Nanobody edits against NEQ179

Target, NEQ179: MDINEIRRHVMEGKAVIGTNKTLKLLKLGQLSAVVLAKNVPDYIKEDIEYYAKLSNIPVIQVDLFNDELGAALKKRFKVSVVGILK

Starting nanobody, numbered sequentially along the chain: QVQLQESGGGLVQAGGSLRLSCAASGTSISRAHMGWYRQAPGKEREFVAAIYTGDFIDYADSVKGRFTISRDNAKNTVYLQMNSLKPEDTAVYYCAVSNSVIVSDGSWDYWGQGTQVTVSS

The two are predicted to dock like this:
Amino acid sequence: MDINEIRRHVMEGKAVIGTNKTLKLLKLGQLSAVVLAKNVPDYIKEDIEYYAKLSNIPVIQVDLFNDELGAALKKRFKVSVVGILK
Amino acid sequence: QVQLQESGGGLVQAGGSLRLSCAASGTSISRAHMGWYRQAPGKEREFVAAIYTGDFIDYADSVKGRFTISRDNAKNTVYLQMNSLKPEDTAVYYCAVSNSVIVSDGSWDYWGQGTQVTVSS
């Protein structure tokens, strides 16, 4: 996964940021992919994995800690979970 | 036993095109994540393109608009169509597969042997 592609999706309004919003849209079948930080908590990773398997969409875990992922997406806060919209 | 066999590499002039193929055996690609990476001499292996389950597709910035990844489930084969080739595209190209729900960057389950692409200036 190219981080620049993720940033473009975020900048174009084609992504959602955050665990709760991502899980909500994932359960509604509105995502095409989920991106996880390296240090996402296991219980979040397990929940995302379960629903992504049901929807047959990929989960990509990047080699960036949540502060690094936040910075790469040009955010002033840590980012652990990103949902890519359909 | 999972095996990936790349083919279609070769020597081509700048501006030319090549189509790489990656034939898989021992696994079905229809429910797998498939990727292409490349490694130039003295450089680290770098991401090129991936086609994930559900047909989510991702490209490196350097190849977007020039390369196209696709798959043929009946032939259990993934393709990389490379157009407008540049000398900077010269590398060994590797195919990779993952059957895991979660794919970690650079941590694919199986890799092919690679095929050489050389783009003359």

All structures and outcomes here are computed predictions, untested by experiment.

1. Q: Is V101M, in the binder's CDR3, predicted to impair binding?
A: Yes, severely. Valine packs against the target's helical E49 and K53 and pairs backbones with target V59. With methionine, no reliable complex emerges, perhaps because its long, flexible chain fits poorly here. V101 stays.

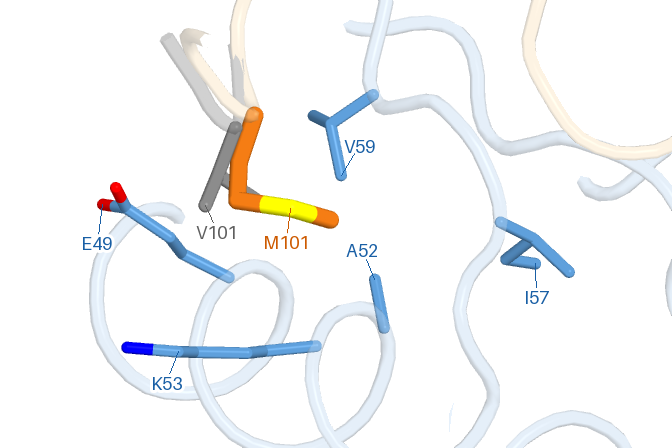
V101M beside target E49, K53 and V59, with the old side chain gray, the new one orange and target residues blue. Dashes in these pictures mark polar contacts in a single prediction; the text goes by what most predictions agree on, which may be fewer bonds.

2. Q: Is the CDR3 variant I102T expected to keep, gain or lose binding?
A: It is likely to gain. Isoleucine packs against target K45, E49 and V59. Threonine still touches K45 and V59 and hydrogen-bonds to E49, so a hydroxyl seems to suit this partly charged surface. Binder G54 also gains a backbone bond to target N56, while binder D105 loses one to target Q61. This becomes the running best.

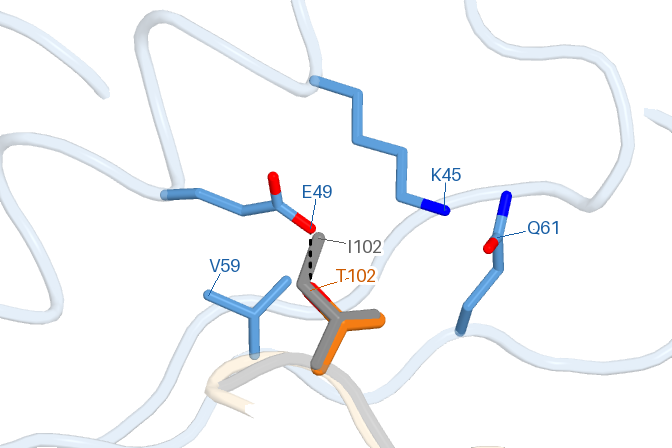
I102T near target K45, E49 and V59.

3. Q: Does T102S reduce the binder's predicted hold on the target?
A: Yes, the hold is reduced. Serine keeps the hydrogen bond to target E49 but no longer touches target K45, and binder V101 loses its packing against target V59. Threonine's methyl group probably supplies useful packing, so T102 stays.

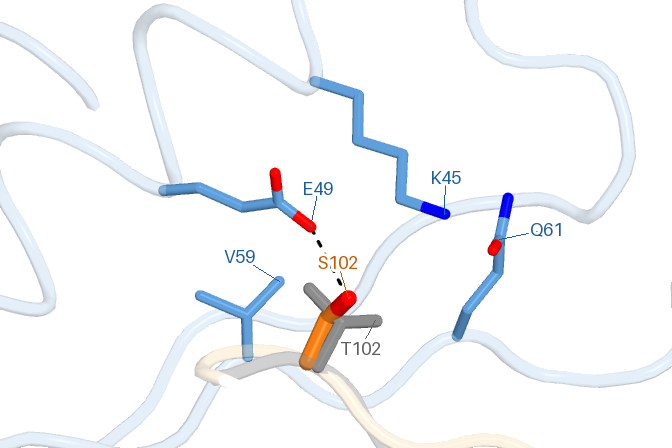
T102S near target K45, E49 and V59.

4. Q: Is it true that the CDR2 variant G54H is predicted to bind more poorly than the running best?
A: Yes, far more poorly. Glycine forms a backbone hydrogen bond with N56 in a target loop, whereas the histidine variant finds no dependable placement. The ring may crowd this close approach, and the edit is dropped.

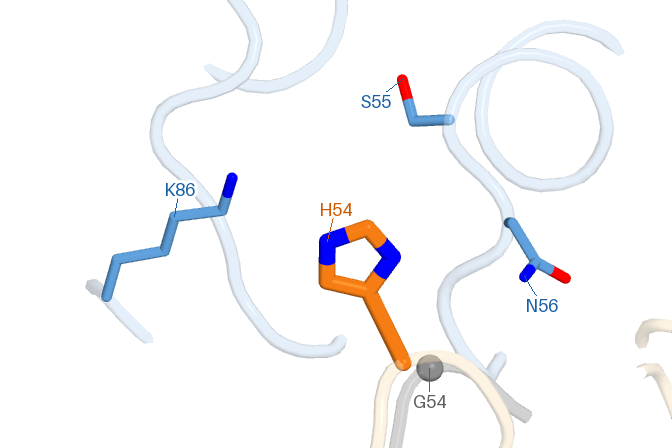
G54H beside target S55, N56 and K86.

5. Q: Does V101L impair modelled binding?
A: No, it stays about the same. Leucine still packs against target E49 and K53 but loses contact with target V59, backbone bond included. New contacts, such as binder V103 against target I60, may compensate. Given methionine's result, branching may matter here. V101 is retained.

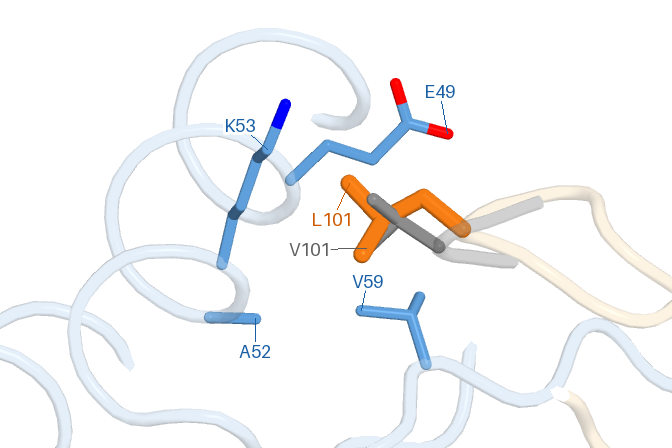
V101L near target E49, K53 and V59.

6. Q: Should the CDR2 variant Y52F keep, gain or lose predicted binding?
A: It is likely to lose binding. Both rings pack against P58 and I60 on a target strand. Elsewhere, binder S104 leaves target Q61 and binder D58 gains a hydrogen bond to target M1. These contacts do not clearly explain the hydroxyl's value. Y52 stays.

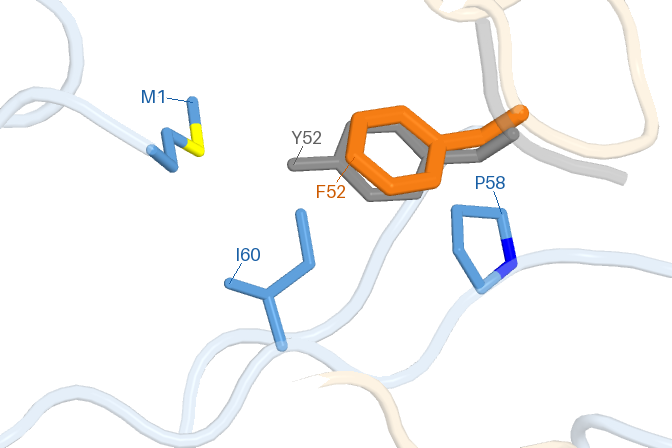
Y52F beside target M1, P58 and I60.

7. Q: Does G54V loosen the binder's computed hold?
A: Yes, greatly. Glycine's backbone bond with target N56 gives way to a complex that cannot be modelled with confidence. Valine branches right beside the backbone, which may strain the binder's loop, and its side chain offers no hydrogen bond. The edit is discarded.

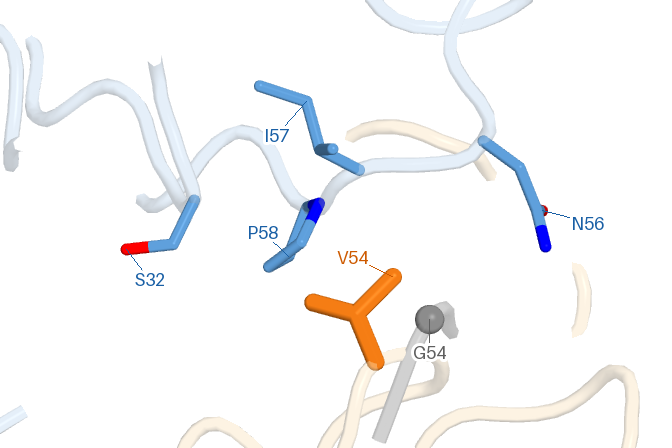
G54V near target S32, N56 and P58.

8. Q: Is it true that G54N is expected to bind more poorly than the running best?
A: No, it is predicted to bind far more strongly. In place of glycine's backbone bond, asparagine hydrogen-bonds to the backbone of target S32 and packs against target N56 and P58. Neighbouring binder T53 now bonds to target N56. A compact amide apparently reaches a polar partner without crowding. G54N joins I102T in the running best.

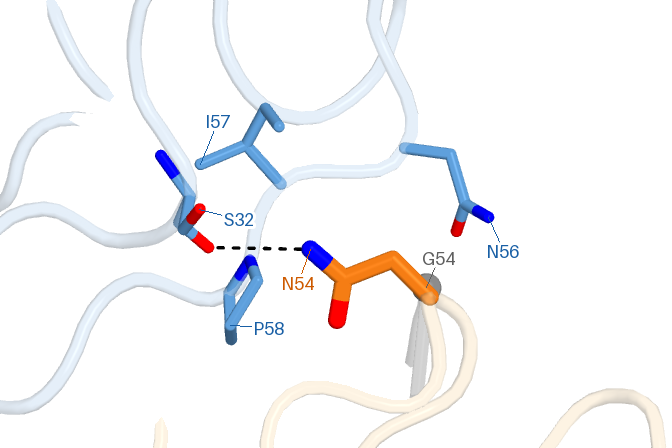
G54N near target S32, N56 and P58.

9. Q: Is N54F predicted to impair binding?
A: Yes, badly, and no credible bound arrangement remains. Phenylalanine's side chain cannot replace asparagine's hydrogen bond to target S32, and its ring is probably too large to sit against target N56 and P58. N54 stays.

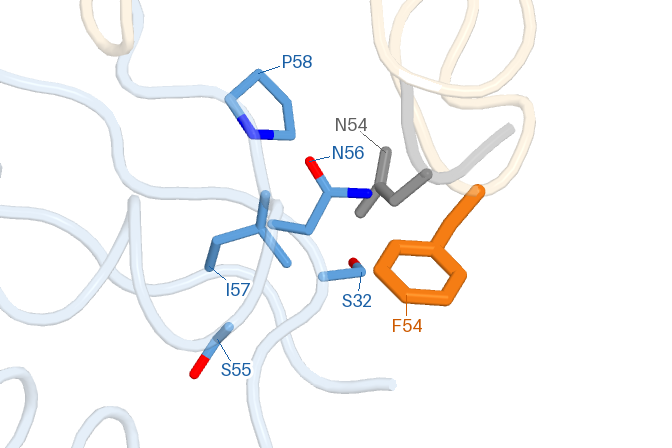
N54F beside target S32, N56 and P58.

10. Q: Is the N54W variant expected to keep, gain or lose binding?
A: It is likely to lose a great deal. Asparagine's fit with target S32, N56 and P58 is replaced by an uncertain placement of the whole binder. Tryptophan can donate a hydrogen bond, as histidine can, so that ability seems insufficient on a bulky ring. N54 is kept.

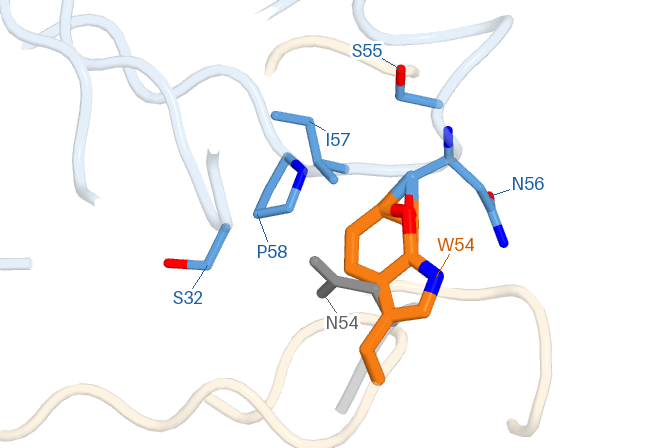
N54W beside target S32, N56 and P58.

11. Q: Does D58Y, in CDR2, reduce the predicted hold on the target?
A: Yes, sharply. Aspartate touches target M1 and hydrogen-bonds to its backbone. Tyrosine reaches further, packing against target M1, D2, E5 and I6 and bonding to the backbones of D2 and I6. However, binder F56 loses target M1, suggesting that the ring disturbs the fit at the target's N-terminus despite its extra contacts. The edit is dropped.

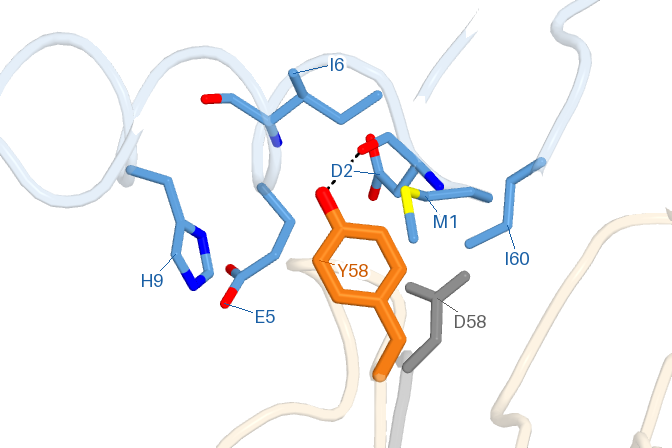
D58Y among target M1, D2, E5 and I6.

12. Q: Is it true that the CDR2 variant F56I is predicted to bind more poorly than the running best?
A: Yes, much more poorly. Phenylalanine covers target M1, S32, A33 and I84, while isoleucine reaches only S32. The salt bridge from binder D61 to target R8 also disappears. This mostly hydrophobic patch seems to need the ring's breadth, so F56 stays.

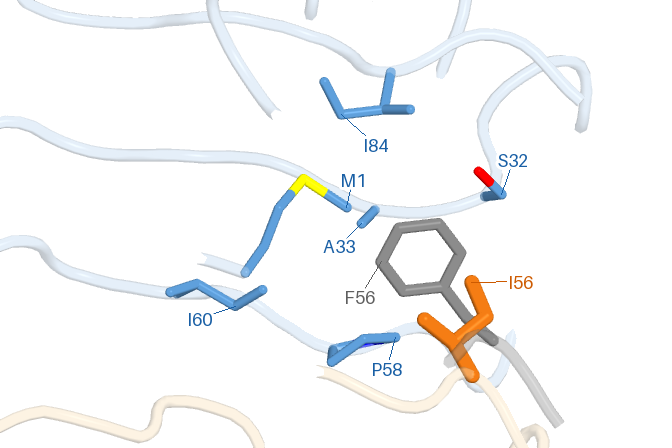
F56I near target M1, S32, A33 and I84.

13. Q: Does D58S impair modelled binding?
A: No, it improves it. Serine gives up aspartate's hydrogen bond to target M1 but still packs there, and it bonds to target E5. The backbone of binder Y59 also bonds to that glutamate, although binder K64 loses its salt bridge to it. A small, neutral hydroxyl probably suits this acidic spot, without tyrosine's bulk. D58S is carried into the running best.

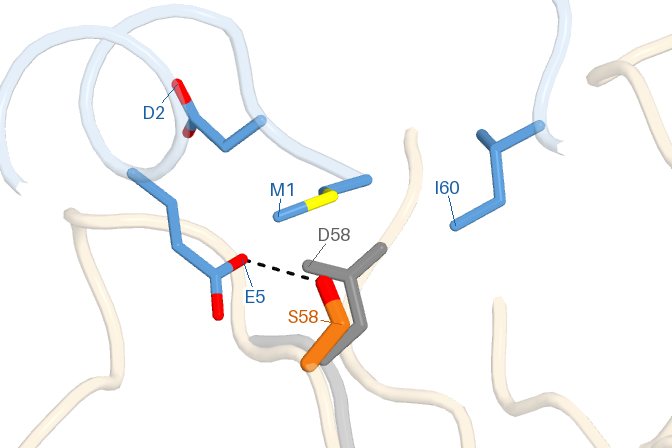
D58S beside target M1, D2 and E5.

14. Q: Should the CDR1 variant M34T keep, gain or lose predicted binding?
A: It is likely to keep it. Neither methionine nor threonine makes lasting contact with the target, which may be why the smaller, more polar side chain changes little. M34 is retained.

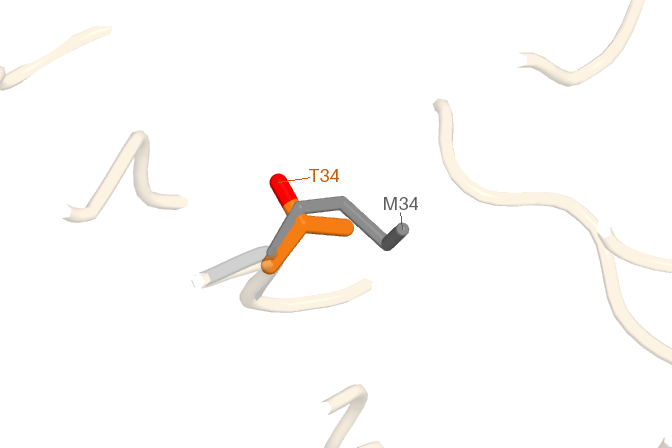
M34T, with no target residue close enough to draw.

15. Q: Does S107N, in CDR3, reduce the binder's computed hold?
A: No, the hold is about the same. Neither side chain steadily touches the target. Binder D105 regains its backbone bond with target Q61 while binder S104 stops packing there, possibly an even trade. S107 stays.

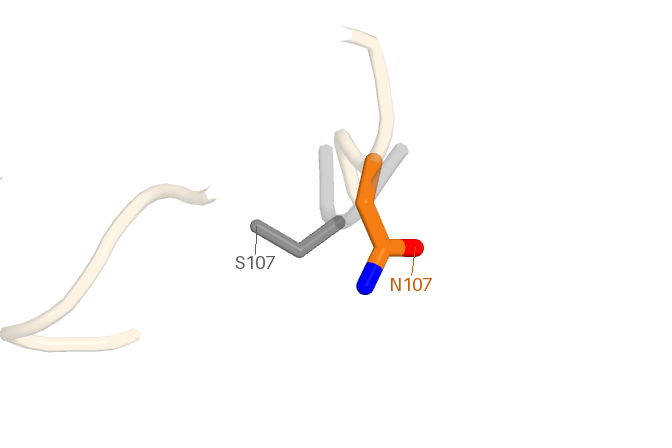
S107N, with no target residue near enough to show.

16. Q: Is it true that the CDR1 variant R31T is expected to bind more poorly than the running best?
A: No, predicted binding is comparable. Neither arginine nor threonine has a stable target partner, so this positive charge appears to contribute little. R31 is kept.

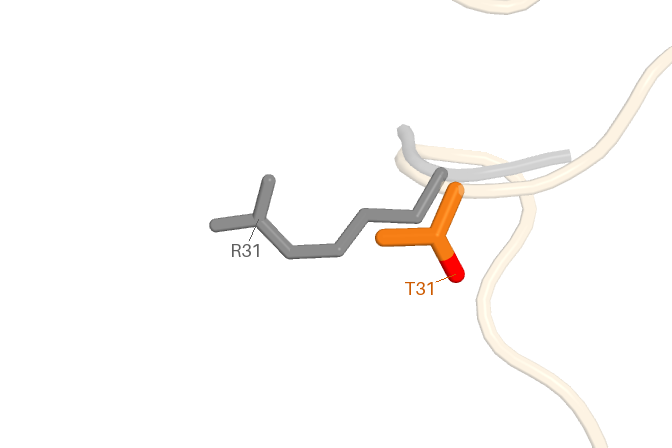
R31T, with no target residue within drawing range.

The best design overall is G54N/D58S/I102T, which has a confidently modelled interface and is predicted to bind far better than the starting nanobody.

Final sequence: QVQLQESGGGLVQAGGSLRLSCAASGTSISRAHMGWYRQAPGKEREFVAAIYTNDFISYADSVKGRFTISRDNAKNTVYLQMNSLKPEDTAVYYCAVSNSVTVSDGSWDYWGQGTQVTVSS

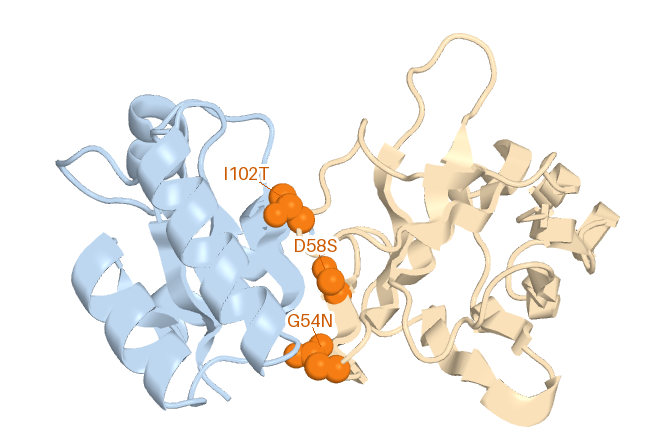
The final complex, with the target pale blue, the binder pale orange and the side chains changed from the start as orange spheres.

The predictions favor a binder that grips this target mainly through CDR2 and CDR3. In CDR3, binder V101 and V103 pair their backbones with the target strand at V59 and Q61. Position 101 suits a branched hydrophobic residue, valine or leucine, against the target helix. Position 102 does best with threonine, which combines packing with a hydrogen bond to target E49.

In CDR2, the predictions favor tyrosine at 52 over target P58 and I60, asparagine at 54 to reach the backbone of target S32, phenylalanine at 56 across target M1, A33 and I84, and serine at 58 beside target E5. Framework residue D61 adds a salt bridge to target R8, though it is not itself varied.

The predictions argue against rings or valine at binder position 54, tyrosine at 58, isoleucine at 56 and methionine at 101, and less strongly against phenylalanine at 52 or serine at 102. The edits at 31, 34 and 107, which have no steady target contact, make little predicted difference.